Side-chain changes in a nanobody designed against translation initiation factor IF-1

The chosen site on translation initiation factor IF-1 posed a mixed chemical problem. Aliphatic and aromatic side chains lay among acidic and polar ones, so a binder had to cover nonpolar surface without stranding charged or hydrogen-bonding groups. All structures and binding effects described here were computed, and none was measured.

The target sequence was: MAKDDVIEVDGKVVDTMPNAMFTVELENGHQVLATISGKIRKNYIRILPGDKVQVELSPYDLTRGRITYRFK

The starting nanobody, of 121 residues, was: QVQLVESGGGLVQAGGSLRLSCTASGYISSVYLFAWYRQAPGKERELVAAIFRNGATTYADSVKGRFTISRDNTKNTVSLQMDSLKPEDTAVYYCNALVLRPGSRRLRNFWGQGTQVTVSS

Co-folded model of the target and the binder:
Amino acid sequence: MAKDDVIEVDGKVVDTMPNAMFTVELENGHQVLATISGKIRKNYIRILPGDKVQVELSPYDLTRGRITYRFK
Amino acid sequence: QVQLVESGGGLVQAGGSLRLSCTASGYISSVYLFAWYRQAPGKERELVAAIFRNGATTYADSVKGRFTISRDNTKNTVSLQMDSLKPEDTAVYYCNALVLRPGSRRLRNFWGQGTQVTVSS
Repeated sequence: MAKDDVIEVDGKVVDTMPNAMFTVELENGHQVLATISGKIRKNYIRILPGDKVQVELSPYDLTRGRITYRFK
Repeated sequence: QVQLVESGGGLVQAGGSLRLSCTASGYISSVYLFAWYRQAPGKERELVAAIFRNGATTYADSVKGRFTISRDNTKNTVSLQMDSLKPEDTAVYYCNALVLRPGSRRLRNFWGQGTQVTVSS
């Protein structure tokens, strides 16, 4: 997967799901299904409903992404 | 650098129709997503409809079947056709866009100034 295809957006976690999956709501109300990045996992960052996060979106499936950062 | 300009609001009788339009201009590589939000007095702003650059759409349950969102990627224009209008649709309608600017991979939100829609009974 080329780095040039990565699109980043901010959102809010609205639900947690099995296997470290999360529903993230973008500012416009669109919801994406996201995993967590290895960086989030390695740093033991806990992702909870209500958290503001940065998500990398899939260019091939606009409903999917990966959480890469948690804002305080 | 990026501007959203709305038009098409106004006063209409219940059961009537309006068409909102919004054009994004300025320093734009692409518009990833257009959306319409609305806010009635004393209420929180809510998503009405959104459309991705690939044409996929979402709608709030309260407007499904009555409102149709569309976009023209050559003009960077989004439209909202609002049919069967009800008094509860009365609100300021805001255009929203998630924009990629040249040289950036980070989406940025831009908002229009809002256009009033008033539906009388």

Numbering ran sequentially along each chain and followed no antibody scheme. In the starting model, binder Y32 in CDR1 lay against target I7, L57 and L62, and binder F52 and N54 in CDR2 also met L62. Framework Y37 hydrogen-bonded to the backbone of target N28. From CDR3, L100 and L107 covered target I7, R105 and R106 formed salt bridges with target E8 and D10, and N109 engaged target E27. A script chose each round's changes and applied them to the running best.

Round 1 made L98I in CDR3, which underperformed the starting design in silico. Leucine had only grazed target N28, yet its isomer left the complex without a reliable pose. That light contact did not explain the loss, although branching nearer the backbone may have disturbed the loop.

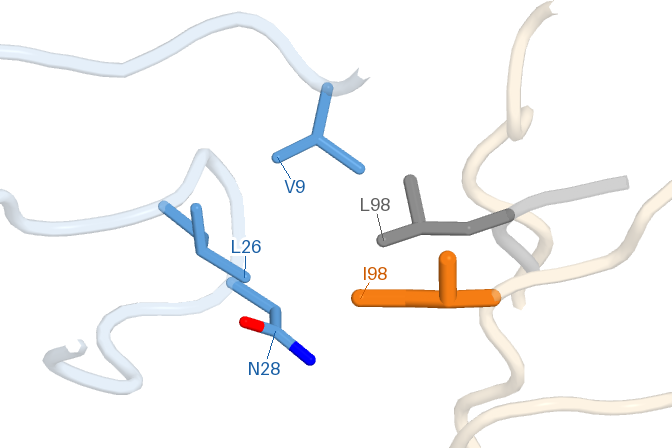
L98I is shown with target V9, L26 and N28, with the old side chain gray, the new one orange and target residues blue. Each close-up shows one of several predicted models, with close polar atoms joined by dashes; the text follows the consensus of the predictions, so the two can differ.

Round 2 combined L33F in CDR1 with F52I in CDR2 for a predicted gain, and became the running best. Where leucine had brushed target N28, phenylalanine rested against target H30, a plausible partner for an aromatic ring. Isoleucine kept the contact with target L62 and added Y60. Binder Y32 meanwhile left L62 for target P59 and a hydrogen bond to the S58 backbone. Neither change could be credited alone.

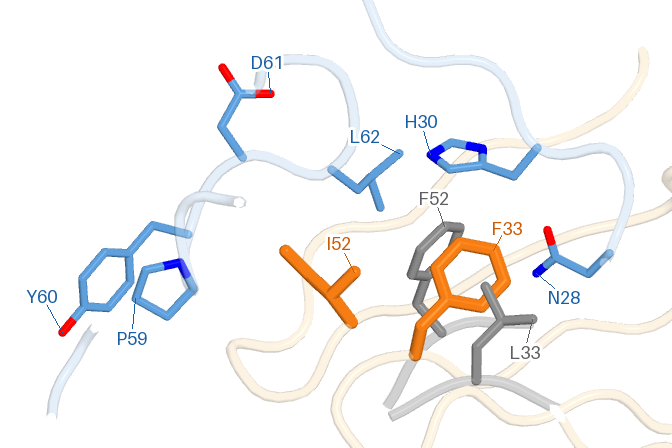
L33F and F52I are shown with target N28, H30, Y60 and L62.

In round 3, A56G in CDR2 ranked about level with the running best and was not kept. Alanine had scarcely reached target L62, and glycine made no lasting contact. Several neighboring contacts shifted, but the methyl group appeared dispensable.

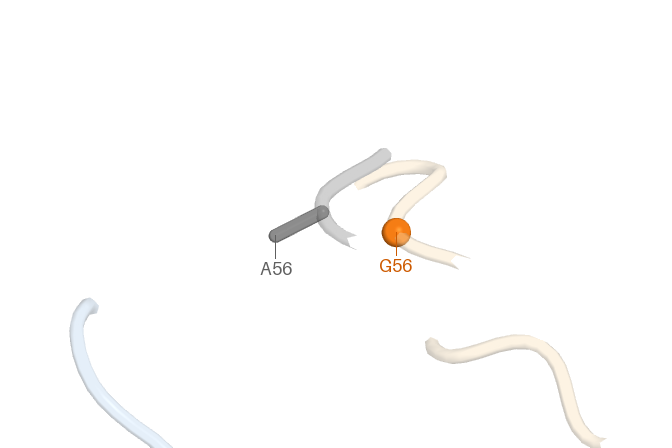
A56G is shown with no target residue near enough to draw.

N96H, at the base of CDR3, scored far below the running best in round 4. Asparagine had sat against target N28 and hydrogen-bonded to it, whereas histidine gave no dependable pose. The larger ring probably could not reproduce the amide's geometry.

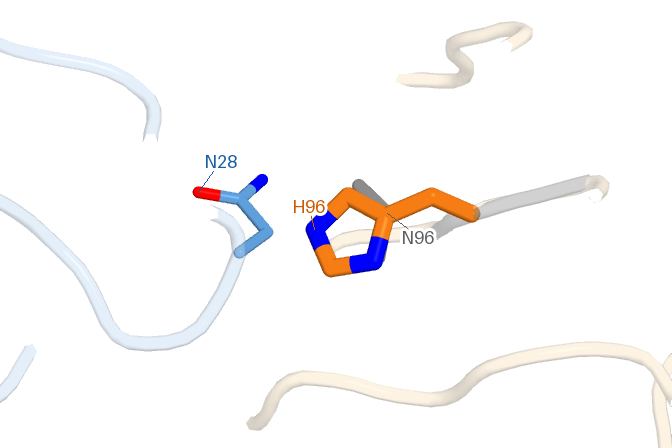
N96H is shown with target N28, the variant laid onto the earlier design's pose.

Round 5 joined F33W with R106S and L107Q in CDR3, at a large predicted loss. No convincing pose remained. Binder R106 had paired with target D10 and hydrogen-bonded to Q54, while binder L107 had covered target I7 and V9. Removing the charge, making the leucine polar or enlarging the ring beside target H30 could each have contributed.

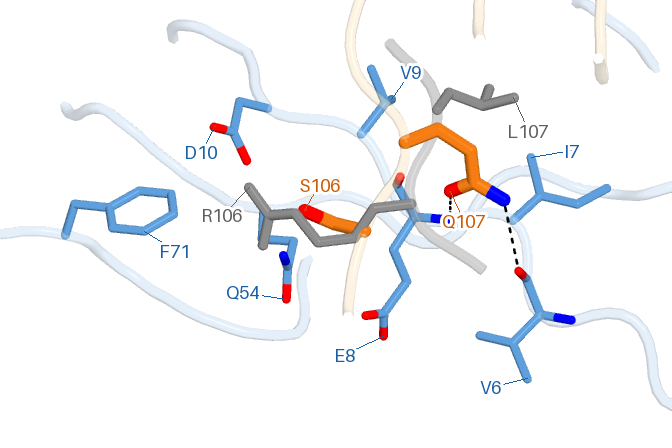
R106S and L107Q are shown with target I7, E8, V9, D10 and Q54.

The round 6 pair, F33N and N54S in CDR2, ranked far worse and could not be placed with confidence. Binder N54 had only skimmed target Y60, so losing the ring against target H30 seemed the likelier cause, though the pairing left this unproven.

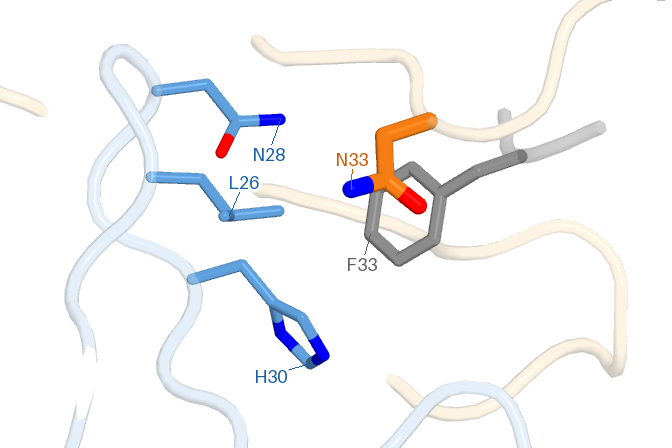
F33N is shown with target L26, N28 and H30.

Round 7 introduced Y32P and I52M, which together outperformed the running best in silico and were carried forward. Tyrosine's contacts with target I7, L57, P59 and the S58 backbone gave way to a proline resting on L62. Methionine held L62 but released Y60, which now met binder R53 and formed a backbone hydrogen bond with binder N54. Proline may have stiffened CDR1, or flexible methionine may have let CDR2 settle.

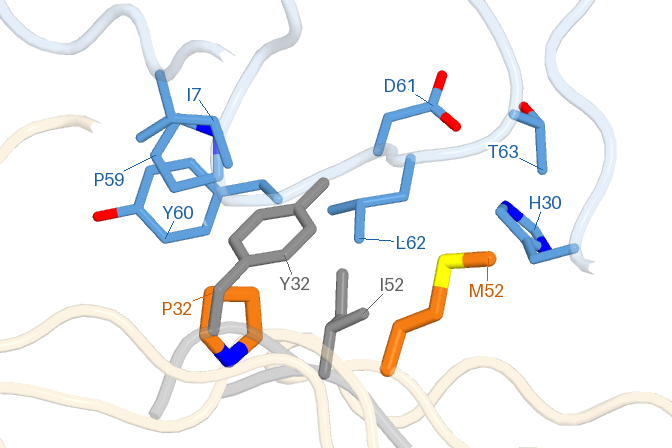
Y32P and I52M are shown with target I7, P59, Y60 and L62.

In round 8, P32E with L100Y was computed to be strongly unfavorable, and the pose became uncertain. The replaced residues had lain against target L62 and I7, respectively. A carboxylate plausibly suited this nonpolar patch on an acidic face poorly, and tyrosine may have been too bulky.

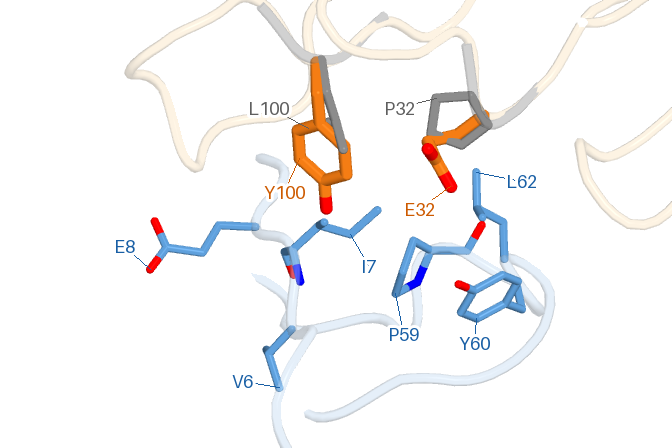
P32E and L100Y are shown with target I7, P59 and L62, the variant laid onto the earlier design's pose.

F33I, L98P and L100F, made together in round 9, scored far below the running best, with no trustworthy pose. Binder F33 had by then spanned target H30 and L62, binder L98 had lightly met target L26, N28 and L62, and binder L100 had covered target I7. The lost ring, the constrained backbone and the added bulk could not be separated as causes.

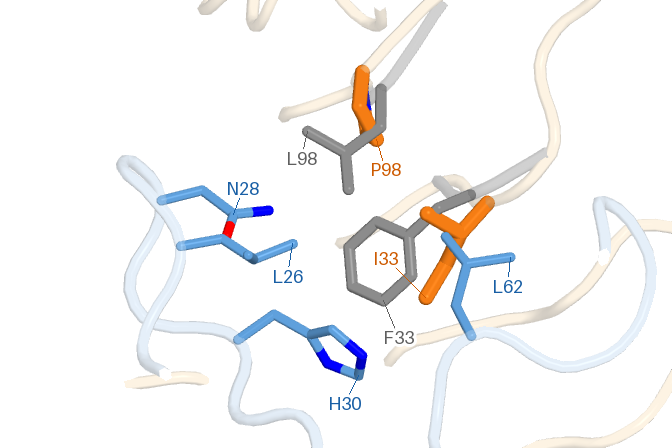
F33I and L98P are shown with target L26, N28, H30 and L62, the variant laid onto the earlier design's pose.

Round 10 made L98H alone and brought a large predicted loss. Leucine's slight contacts with target L26, N28 and L62 gave way to an unresolved pose. Since isoleucine had also done poorly, the position seemed to require leucine's shape as well as its nonpolar character.

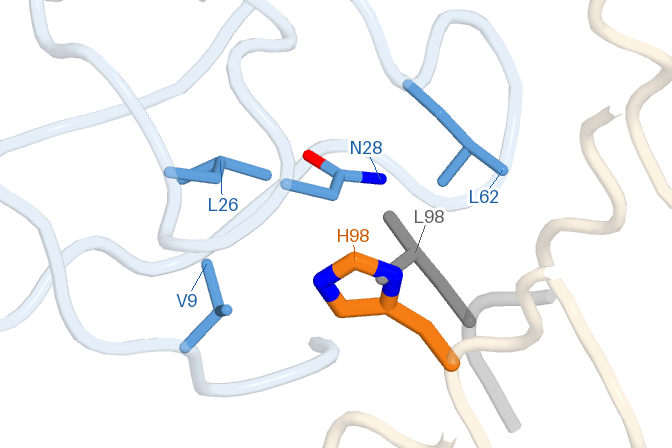
L98H is shown with target V9, L26, N28 and L62.

Round 11 paired F33W with L98V and ranked far worse, without a settled pose. Tryptophan may have crowded target H30 and L62, but valine shared the branching of the isoleucine in round 1 and could have been enough by itself.

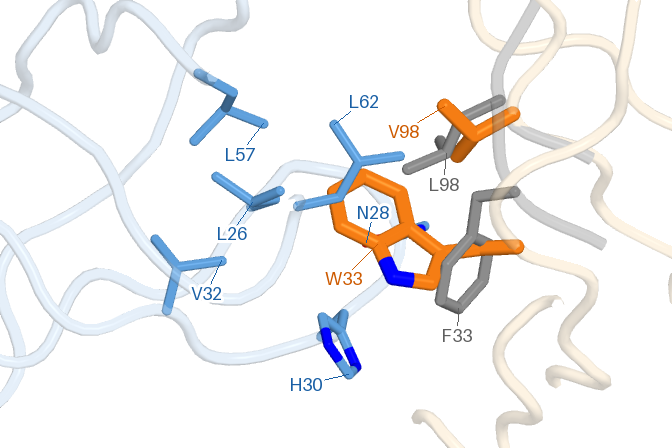
F33W and L98V are shown with target L26, N28, H30 and L62.

In round 12, R53L in CDR2 was computed to be favorable and entered the running best. Arginine had both touched target Y60 and hydrogen-bonded to it, while leucine kept only the packing. A compact nonpolar group apparently suited the tyrosine better than a long charged one, even without the bond.

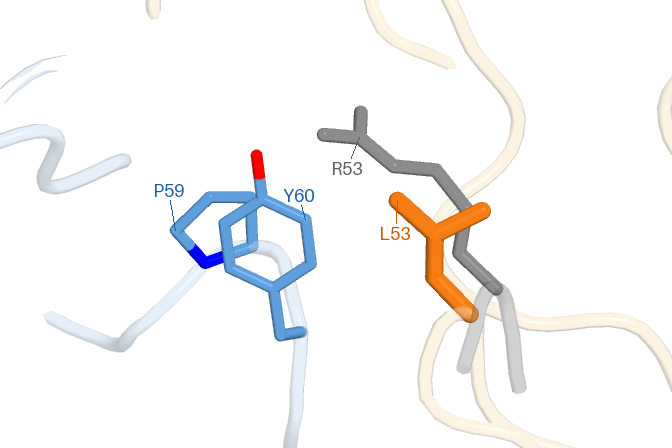
R53L is shown with target P59 and Y60.

F33T with M52K underperformed heavily in silico in round 13, leaving the placement in doubt. Both original residues had touched target L62, and F33 had also met target H30. A small hydroxyl-bearing side chain and a charged one were probably poor covers for that surface.

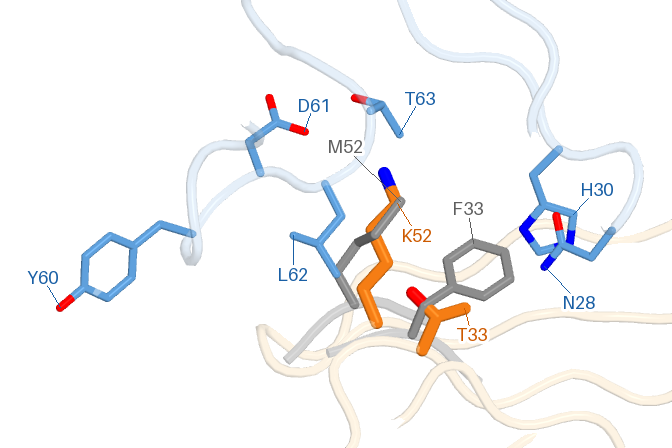
F33T and M52K are shown with target H30, D61 and L62.

Round 14 made L100V, which was computed to be roughly neutral and was not adopted. The shorter valine only brushed target I7, suggesting that leucine's fuller contact there had contributed little.

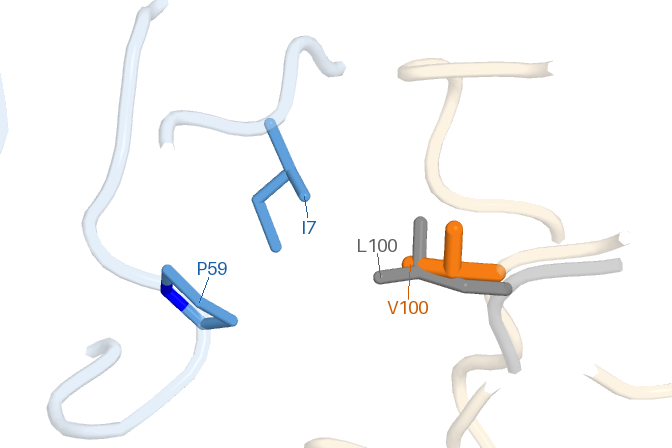
L100V is shown with target I7 and P59.

R101L in CDR3 left the ranking essentially unchanged in round 15 and was set aside. Neither residue touched the target consistently, which fitted the indifference to charge.

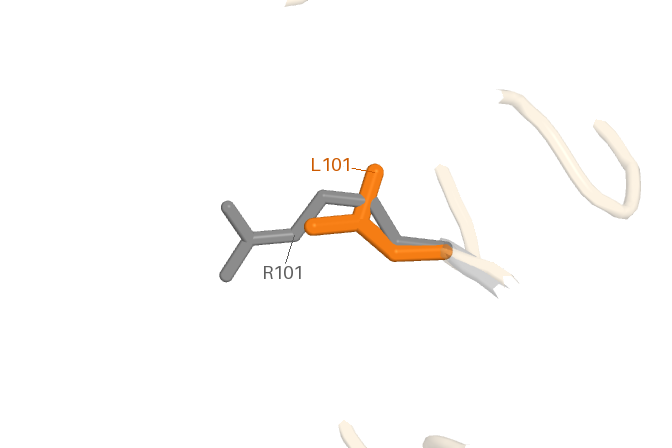
R101L is shown with no target residue within drawing distance.

Round 16 combined L53H with R106K and scored below the running best. Lysine preserved the salt bridge to target D10. Histidine lost leucine's contact with target Y60 and merely grazed P59, and binder N54 also ceased to rest against Y60. Weaker coverage of the tyrosine was a plausible cause, though lysine could have shared responsibility.

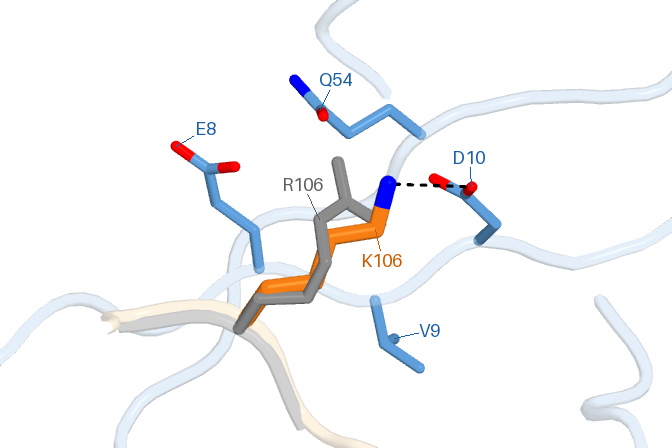
R106K is shown with target E8, D10 and Q54.

In round 17, F33V with L107F produced a large predicted loss and no credible pose. Binder L107 had fitted among target I7, V9 and L62 while its backbone bonded to that of E8. A ring there may have forced the backbones apart, and valine may have fallen short of target H30.

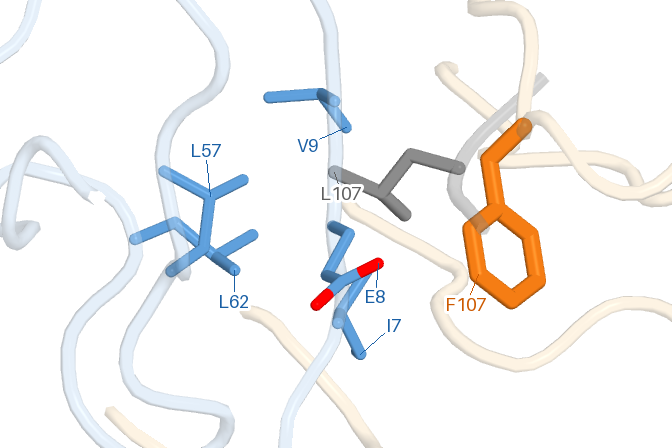
L107F is shown with target I7, E8, V9 and L62.

N109Y in CDR3 ranked far worse in round 18. Asparagine had lain against target E27, whereas tyrosine reached V9, L26, E27 and N28 and hydrogen-bonded to the E27 backbone. The contacts did not explain this result, as the broader footprint came with a poorer prediction.

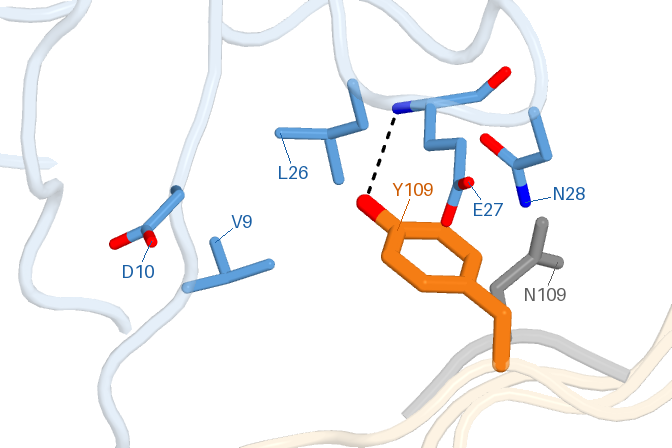
N109Y is shown with target V9, L26, E27 and N28.

Round 19 combined S30I and F34M in CDR1 with L100V, and the variant outperformed the running best in silico and was kept. Serine had made no lasting contact, while isoleucine lightly met target M1, P59 and Y60. Position 34 stayed off the target, valine rested on target I7, and binder Y37 gained packing against target N28. Because L100V alone had been neutral, the gain probably involved a CDR1 change, perhaps through the loop's shape.

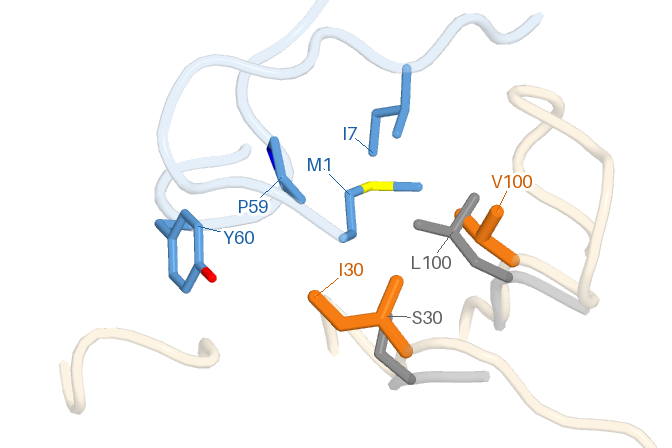
S30I and L100V are shown with target M1, I7, P59 and Y60.

That variant was the best overall. It carried S30I, Y32P, L33F, F34M, F52M, R53L and L100V, ranked far better than the start, and had a confidently predicted interface.

Its sequence was: QVQLVESGGGLVQAGGSLRLSCTASGYISIVPFMAWYRQAPGKERELVAAIMLNGATTYADSVKGRFTISRDNTKNTVSLQMDSLKPEDTAVYYCNALVVRPGSRRLRNFWGQGTQVTVSS

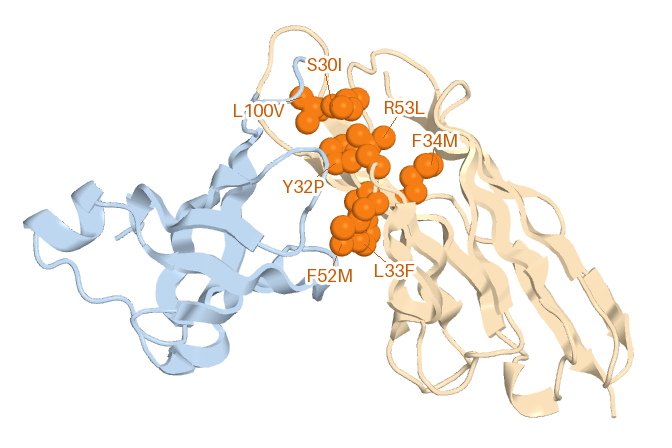
The final complex is shown with the target pale blue, the binder pale orange and the side chains that differ from the start as orange spheres.

The predictions favored closely fitted nonpolar cover for target I7, V9, P59, Y60 and L62, supplied by binder P32, M52, L53, V100 and L107, with leucine serving comparably at 100. Binder F33 bridged target H30 and L62, and every variant that replaced it ranked far worse, although it was never changed alone. Polar contacts bordered this patch. Binder R105 and R106 paired with target E8, D10 and E56, the backbones of binder 105 and 107 bonded to that of E8, and binder Y37 and N96 hydrogen-bonded to target N28.

Single changes gave the clearest guidance, favoring leucine at binder 53 and 98 and asparagine at 96 and 109, while 56 and 101 tolerated the substitutions tried. The predictions argued against the rings tried at 96, 98 and 109 and against branching near the backbone at 98. Less directly, they also discouraged charge at 32 or 52, aromatic bulk at 100 or 107, and a polar side chain at 107.